# Exploring side-chain swaps in an antibody against an AsnC family protein

Target, an AsnC family protein: MVRAYTVIDTGAGTSTAVCESIRALDGVAEAHVVGGEFDIVAELEGDHTHDLQRTLTAGIRTIEDVGTTRTYVCLE

Starting antibody Fv, with VH and VL each numbered sequentially: VH: EVQLLESGGGLVQPGGSLRLSCAASGFTFSRYRMSWVRQAPGKGLEWVSAITTSGDYTYYADSVKGRFTISRDNSKNTLYLQMNSLRAEDTAVYYCAKILWGLSYWGQGTLVTVSS VL: DIQMTQSPSSLSASVGDRVTITCRASQSVIIFLNWYQQKPGKAPKLLIYAADSLKSGVPSRFSGSGSGTDFTLTISSLQPEDFATYYCQQSLSLSPWTFGQGTKVEIK

Modelled complex:
């Protein structure tokens, strides 16, 4: 199993709805609205690193009001 | 190896209750979302419920909303389904499944029969 | 809800045949489409996830293709152990995840 953490900016006033959409995706283990520099943190999961990339590009980034994302792949 | 073992099925009258358990082993249970899926005799698969890794968020099919409650105890590596106000159409084999891109591993199921 | 429709509902084929099963979603599921095999009396088994990714331990004669609303499971050379019912399932959103009605494959 491989994992990554992605931080996500959202459009103004949209973070709760966007987070619900992210949390419901296949390949997302958890997602939470957070305070600070970014609006959402999500934990991605898969059998292979390619699965994480598909969740990000085909899943998260296709959701309306998703802005900047930054992804950190777990090395351990 | 991944193992999921459902228990708690049986015969119950309409309006009754049952609690299903799913004992998990061979993986770090607390790291995976979990799901219940059911199959009525001779019929196809119907997704029932899912729960996040921590248990903070739960999801239900419309057909069971308000009657069924999914929960988990990560210290006991166990998934639960509390079924209340049971109806004849709830008669099915209930499968526990681990989520990792799809329903990646399934138990062998436990039969629930709702009949007068 | 996203309705999943499989075609055909059943088929018979000979060992060695190429078998194709299709799945259509009532709205786009992008690539969030999984395929399962279920043998009589057994639990389902995941074959393919994310439209085209083969689950570890699944024979390479199984393949998946498609995106959006139209998806295909192909068995390139049918084997006697492939007698089973096959289900597609969308996993775009957990509320709810939905299965196709199933396709029964019988070996002649």
């Amino acid at each position: 199993m491989v994992r990554a953490y992605t931080v996500i900016d959202t459009g103004a006033g949209t973070s709760t709805a966007v987070c619900e959409s992210i949390r419901a995706l296949d390949g997302v283990a958890e997602a939470h609205v957070v305070g600070g520099e970014f609006d959402i943190v999500a934990e991605l999961e898969g059998d292979h690193t390619h699965d994480l990339q598909r969740t990000l590009t085909a899943g998260i980034r296709t959701i309306e009001d998703v802005g900047t994302t930054r992804t950190y792949v777990c090395l351990e | 190896e991944v193992q999921l073992l459902e228990s708690g099925g049986g015969l119950v009258q309409p309006g009754g209750s049952l609690r299903l358990s799913c004992a998990a082993s061979g993986f770090t249970f607390s790291r995976y979302r979990m799901s219940w899926v059911r199959q009525a005799p001779g019929k196809g698969l119907e997704w029932v419920s899912a729960i996040t890794t921590s248990g903070d968020y739960t999801y239900y099919a419309d057909s069971v909303k308000g009657r069924f409650t999914i929960s988990r105890d990560n210290s006991k590596n166990t998934l639960y389904l509390q079924m209340n106000s049971l109806r004849a159409e709830d008669t099915a084999v209930y499968y526990c499944a681990k989520i990792l891109w799809g329903l990646s591993y399934w138990g062998q199921g436990t039969l629930v029969t709702v009949s007068s | 809800d996203i309705q999943m429709t499989q075609s055909p509902s059943s088929l018979s084929a000979s060992v060695g045949d190429r078998v194709t099963i299709t799945c259509r979603a009532s709205q786009s599921v992008i690539i969030f489409l999984n395929w399962y095999q279920q043998k009589p009396g057994k639990a389902p088994k995941l074959l393919i996830y994310a439209a085209d990714s083969l689950k570890s331990g699944v024979p390479s004669r199984f393949s998946g293709s498609g995106s959006g609303t139209d998806f295909t499971l192909t068995i390139s050379s049918l084997q006697p152990e492939d007698f089973a019912t096959y289900y597609c399932q969308q996993s775009l959103s957990l509320s709810p995840w939905t299965f196709g009605q199933g396709t029964k494959v019988e070996i002649k």

All structures and outcomes below were predicted computationally, and none was tested by experiment.

## Candidate 1: VH Y59D

The swap VH Y59D, in CDR-H2, was predicted to diminish binding sharply. The tyrosine had only grazed target R23, and the aspartate made no steady contact, despite a charge that could in principle pair with arginine. Elsewhere, VH R31 gained contact with target R3 and a salt bridge to target E43. These changes did not explain so large a penalty. The starting design remained the running best.

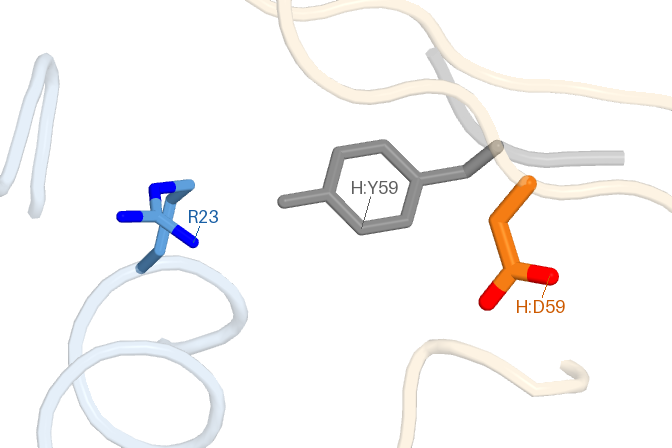
VH Y59D near target R23, with the old side chain in gray, the new one in orange and target residues in blue. Throughout, dashed lines are the polar contacts of just the one model drawn; the text counts only contacts that most of the models share.

## Candidate 2: VL L92V

VL L92V, in CDR-L3, was predicted to be harmless. Leucine and the shorter valine both lay at the fringe of target A24 and L25, so trimming the side chain probably removed little useful surface. Nearby, VL L94 lost its backbone hydrogen bond to target A24 without evident cost. With nothing gained, the swap was not kept.

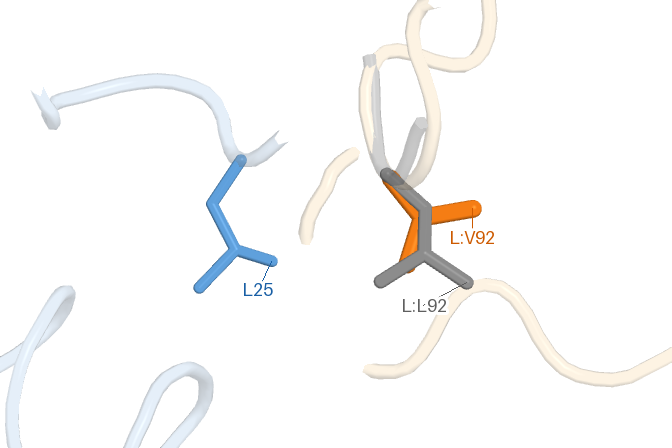
VL L92V beside target L25.

## Candidate 3: VL I30L, I31L, S91R and L94P

Together, VL I30L and I31L in CDR-L1 and VL S91R and L94P in CDR-L3 were computed to be strongly unfavorable. VL position 30 stayed peripheral, while VL L31 kept the contact with target A58 but lost the one with target R54.

VL S91 had hydrogen-bonded to target D26 through both backbone and side chain, and arginine replaced those bonds with a salt bridge. Proline, which has no backbone NH, still touched target A24 but lost the hydrogen bond to it. VH W101 also lost its backbone bond to target D26, and VL W97 shifted from that residue to target A24. The salt bridge may have been poor compensation for the disturbed bonding around the aspartate, though no single swap could be blamed. All were discarded.

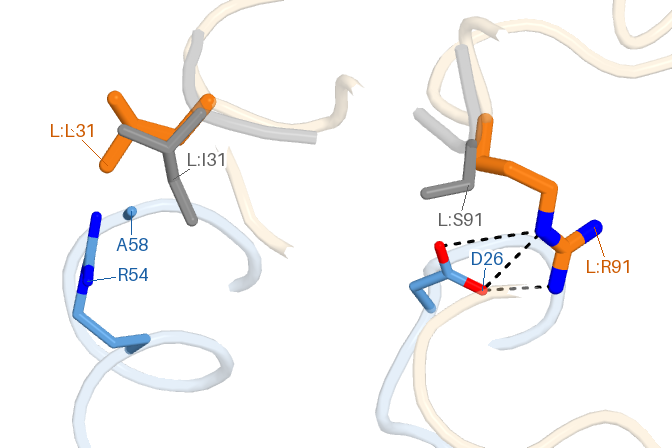
VL S91R and I31L with target D26, R54 and A58.

## Candidate 4: VL Y49H

The framework swap VL Y49H was computed to be neutral. Like tyrosine, histidine rested against target D51 and hydrogen-bonded to it, suggesting that a smaller polar ring could do the same job. VL I31, F32 and N34 lost contacts with target R54, L25 and D26, respectively, while VH R31 gained one with target R3. The running best was unchanged.

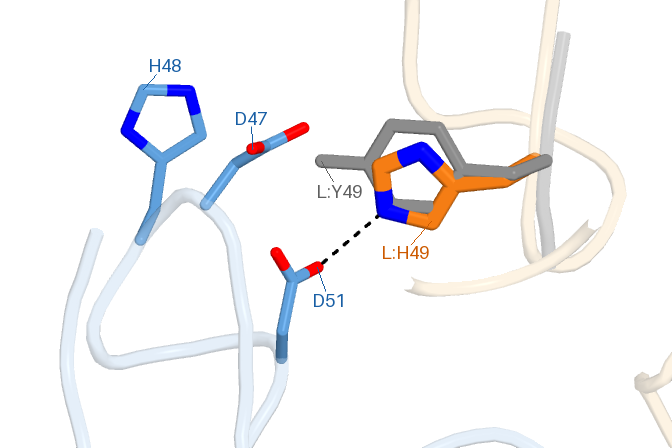
VL Y49H among target D47, H48 and D51.

## Candidate 5: VH T53I, Y57W and Y59S with VL A50E

Combining VH T53I, Y57W and Y59S in CDR-H2 with VL A50E in CDR-L2 was predicted to be very harmful. Beforehand, VH T53 had hydrogen-bonded to target E30, VH Y57 had lain against target R23 and hydrogen-bonded to it, and VH Y59 had brushed the same arginine. The backbone of VL A50 had bonded to target R54.

The altered antibody could not be placed reliably on the target, so its new contacts were unknown and the loss could not be traced to one swap. The set was dropped.

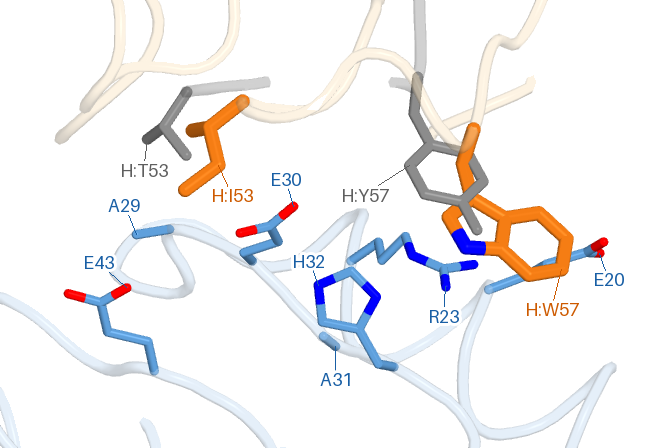
VH T53I and Y57W with nearby target residues, including R23, A29 and E30.

## Candidate 6: VH L100D and VL K55E

VH L100D in CDR-H3, paired with VL K55E in CDR-L2, was predicted to diminish binding greatly. The leucine had covered target M1, E45 and G46, whereas aspartate hardly reached even E45. The lysine had formed a salt bridge with target D47, and glutamate put a like charge there instead. VH W101 also lost contact with target D51, and VL L94 its backbone bond to target A24.

Both swaps brought negative charge to an acidic part of the target, making repulsion and lost packing plausible causes, although their shares could not be separated. Neither was kept.

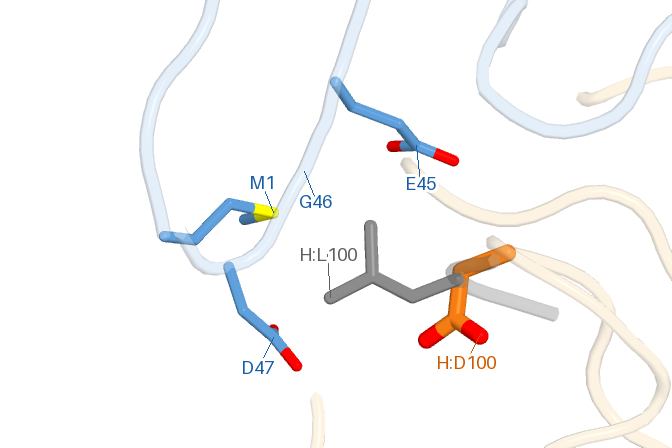
VH L100D near target M1, E45, G46 and D47.

## Candidate 7: VH Y32T and VL S91A

The pair VH Y32T, in CDR-H1, and VL S91A was predicted to be harmless. Threonine gave up the tyrosine's contact with target M1. Alanine lost the serine's side-chain hydrogen bond to target D26 but stayed against it and preserved the backbone bond. Meanwhile, VH R31 gained a salt bridge to target E43, and VL L94 lost its backbone bond to target A24.

Small size may therefore have mattered more than the hydroxyl at VL position 91, though the paired swaps could have masked each other. The starting design stayed the running best.

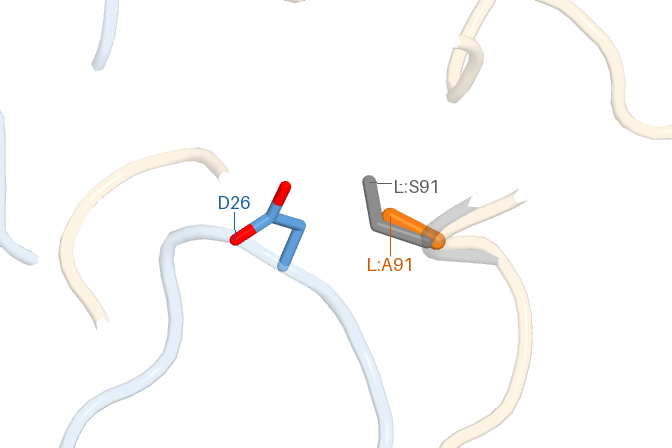
VL S91A next to target D26.

## Candidate 8: VL Y49Q

On its own, VL Y49Q was computed to be highly unfavorable. Glutamine hydrogen-bonded to target D47, abandoning both the bond and the packing that tyrosine had provided at target D51. VH R31 gained contact with target R3. Since histidine had preserved the D51 interactions and been tolerated, this position appeared to need a polar ring seated on that aspartate. The tyrosine was retained.

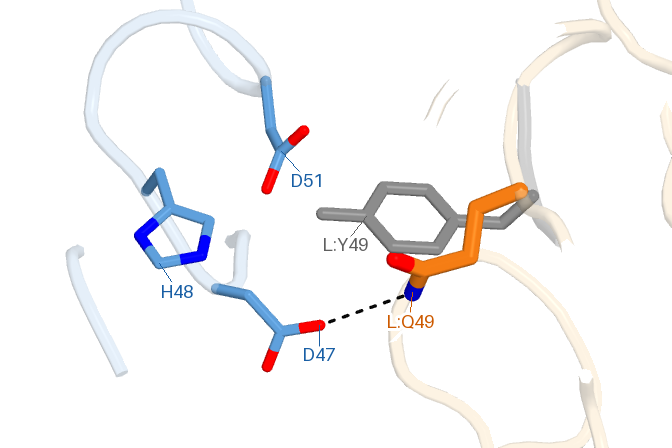
VL Y49Q with target D47, H48 and D51.

## Candidate 9: VH R31E and T53L

VH R31E in CDR-H1 and VH T53L in CDR-H2 were together predicted to boost binding. The arginine had sat close to another positive charge, target R3. Glutamate turned that pairing into a salt bridge while keeping the contact with target M1. Leucine traded the threonine's hydrogen bond to target E30 for nonpolar contact with target A29, on the same strand.

Better charge matching, added hydrophobic contact or both could have produced the gain. This candidate became the running best, carrying both swaps forward.

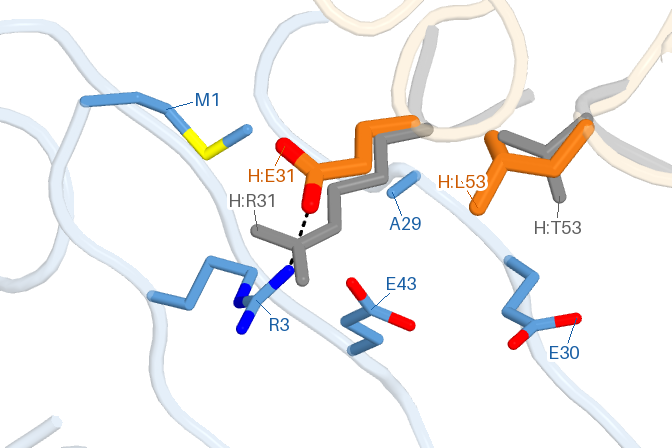
VH R31E and T53L with target M1, R3, A29, E30 and E43.

## Candidate 10: VH L100F

Next, VH L100F was computed to be favorable. In the running best, leucine touched target E45 and G46, and phenylalanine extended that coverage to target M1 and D47. Neighboring VH W101 regained a hydrogen bond to the backbone of target E45, while VL S53 lost one to target R54.

A broad, uncharged ring seemed to suit this surface, consistent with the poor contact made earlier by the short, charged aspartate. Even an acidic patch offers backbone and methylene groups for a ring to lie against. The swap joined the running best.

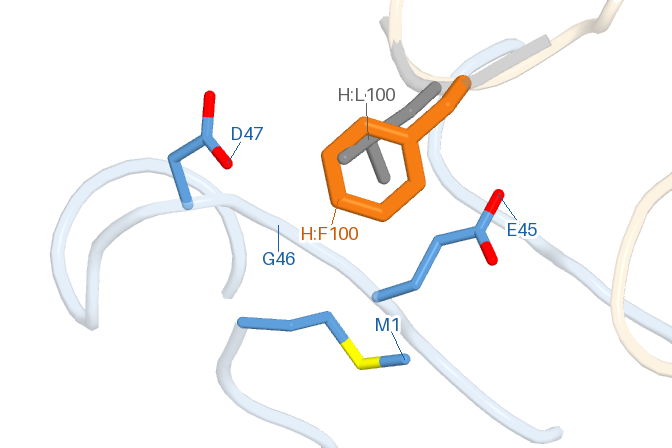
VH L100F against target M1, E45, G46 and D47.

## Candidate 11: VL S91H

VL S91H was predicted to be harmful. Histidine still touched and hydrogen-bonded to target D26, but the serine's backbone-to-backbone bond disappeared. VL W97 lost contact with the same aspartate and VL L94 lost its backbone bond to target A24, although VL F32 gained contact with target L25.

Alongside the alanine and arginine candidates, this suggested that a bulky side chain here disturbed the fit of CDR-L3, even when it could bond to the aspartate. Serine stayed.

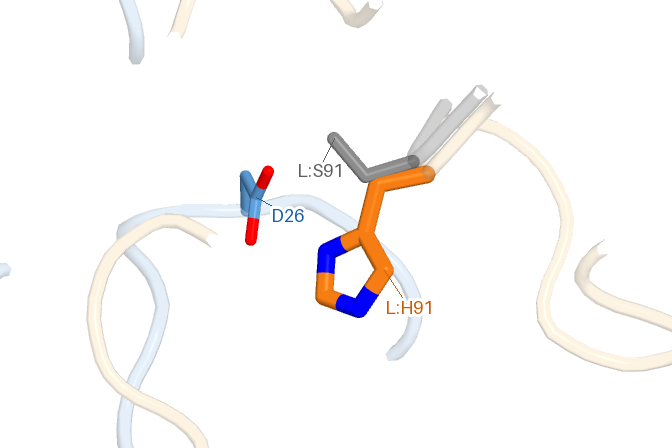
VL S91H beside target D26.

## Candidate 12: VL F32V

In CDR-L1, VL F32V was predicted to diminish binding. Phenylalanine had spanned target D26 in a loop and target A58 and G59 in a helix, whereas valine reached only D26. VH W101 and VL W97 also lost packing against that aspartate.

New contacts from VL I30 to target T62, and from VL A50 and S53 to target R54, evidently did not compensate. The ring's reach between loop and helix was probably what valine lacked, and the swap was rejected.

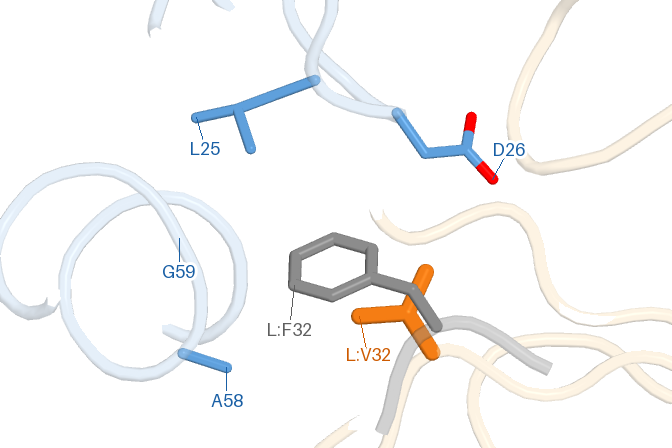
VL F32V with target L25, D26, A58 and G59.

## Candidate 13: VH Y32F with VL F32Y, S95G and P96S

The combination of VH Y32F with VL F32Y, S95G and P96S was predicted to be helpful. At VH position 32, tyrosine had by now only skimmed target M1 and E45, while phenylalanine settled against the methionine. At VL position 32, tyrosine still spanned target D26 and G59 but no longer touched target A58. VL W97 lost contact with target D26.

VL positions 95 and 96 made no steady target contact before or after, although glycine and the removal of proline could have loosened CDR-L3. The contacts did not single out a cause, and all four swaps entered the running best.

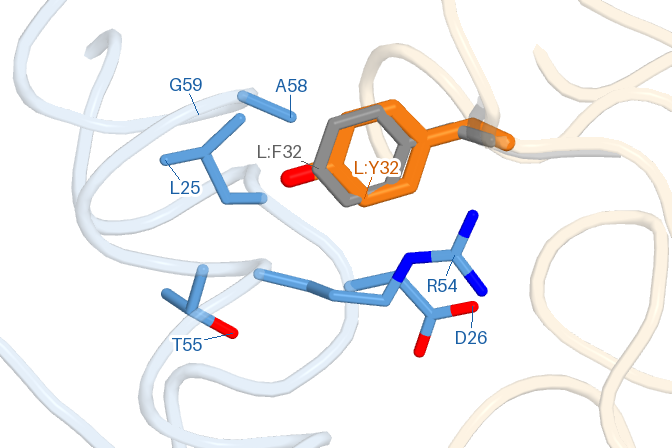
VL F32Y with surrounding target residues, including D26, A58 and G59.

## Candidate 14: VH F32I

VH F32I was predicted to leave binding essentially unchanged. Isoleucine lost the phenylalanine's contact with target M1 and made no steady replacement. Threonine had likewise been tolerated here as part of a pair, so this contact appeared dispensable. The running best kept its phenylalanine.

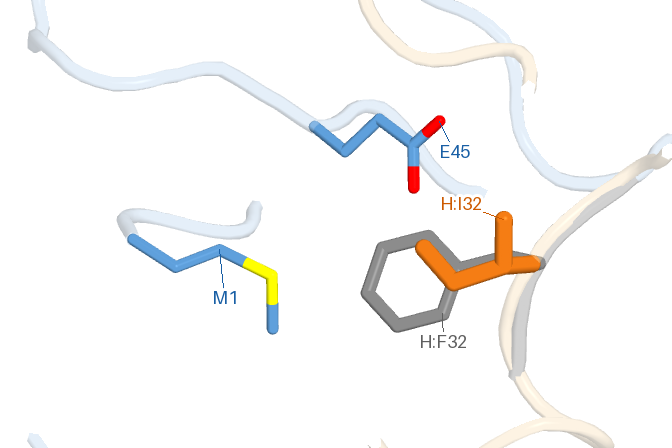
VH F32I near target M1 and E45.

## Candidate 15: VH R33F

The CDR-H1 swap VH R33F was computed to be unfavorable. Arginine had hydrogen-bonded to the backbone of target R23, L25 and V28, while phenylalanine only leaned against target A29. VH L53 also lost contact with target E30, VL K55 its salt bridge to target D47, and VL S91 its hydrogen bond to target D26.

Arginine can donate hydrogen bonds to several backbone carbonyls at once, and a phenyl ring offers no such donors. That difference probably accounted for the loss, and arginine was retained.

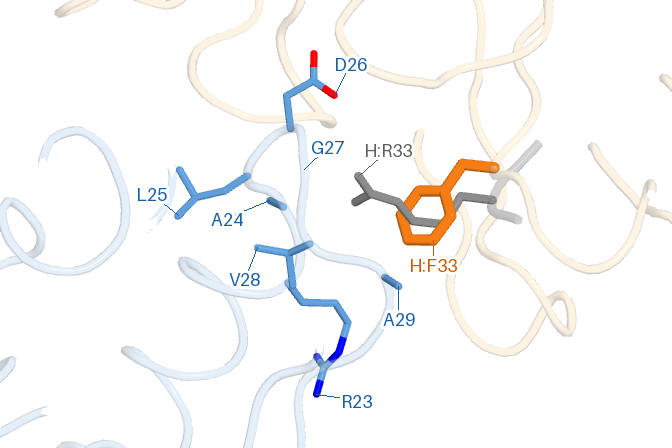
VH R33F beside the target segment from R23 to A29.

## Candidate 16: VL D52S and L92Y

VL D52S in CDR-L2, together with VL L92Y, was computed to be neutral. Serine gave up the aspartate's salt bridge with target R54 and only brushed the arginine. Tyrosine, like leucine and valine before it, stayed at the margin of target A24 and L25. The salt bridge thus seemed inessential, at least in this pairing. Neither swap was adopted.

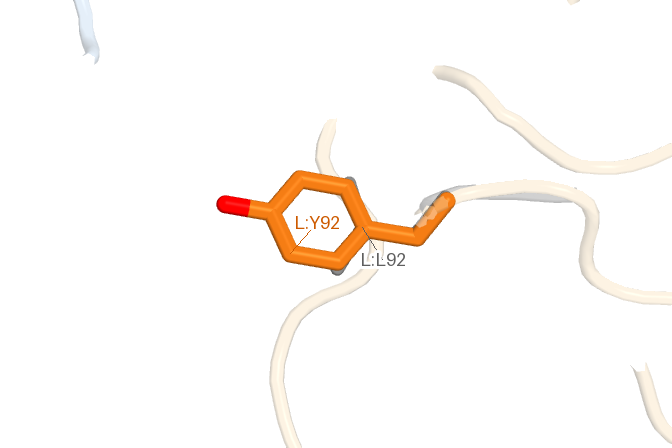
VL L92Y, with no target residue close enough to be drawn.

## The resulting design

Candidate 13 was the best design overall: VH: EVQLLESGGGLVQPGGSLRLSCAASGFTFSEFRMSWVRQAPGKGLEWVSAITLSGDYTYYADSVKGRFTISRDNSKNTLYLQMNSLRAEDTAVYYCAKIFWGLSYWGQGTLVTVSS VL: DIQMTQSPSSLSASVGDRVTITCRASQSVIIYLNWYQQKPGKAPKLLIYAADSLKSGVPSRFSGSGSGTDFTLTISSLQPEDFATYYCQQSLSLGSWTFGQGTKVEIK

It carried VH R31E, Y32F, T53L and L100F, together with VL F32Y, S95G and P96S. Its interface was modelled with confidence, and it was predicted to bind far better than the starting antibody.

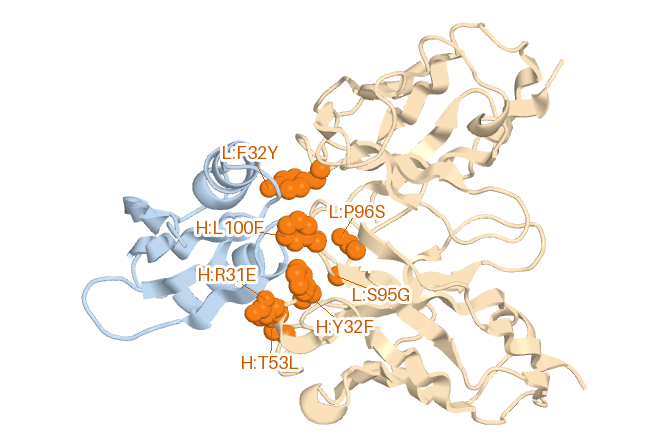
The final complex, with the target in pale blue, the antibody in pale orange and side chains that differ from the start as orange spheres.

## What the predictions favor against this target

The modelled interface centered on the target loop around D26. VH W101, VH G102 and VL S91 hydrogen-bonded to that aspartate, while VH R33 held the surrounding backbone. The predictions favored arginine at VH 33, a small residue at VL 91, and an aromatic ring at VL 32 to reach from target D26 to G59. VH W101 and G102 were never varied, and VH Y57 on target R23 was never varied alone, so their importance was inferred from contacts.

Along the acidic target stretch from E45 to D51, the preferred side chains were a broad hydrophobic ring at VH 100 and tyrosine or histidine at VL 49, with lysine at VL 55 facing target D47. Glutamate at VH 31 and leucine at VH 53 were favored as a pair, though only the leucine, on target A29 and E30, kept steady contacts in the final model. VH 32, VL 92 and probably VL 52 were more forgiving.

The predictions argued against adding negative charge opposite target E45 and D47, crowding target D26 from VL 91, stripping the hydrogen-bond donors from VH 33, or removing the rings at VL 32 and VL 49. They also favored keeping tyrosine over aspartate at VH 59, despite how little that tyrosine touched the target.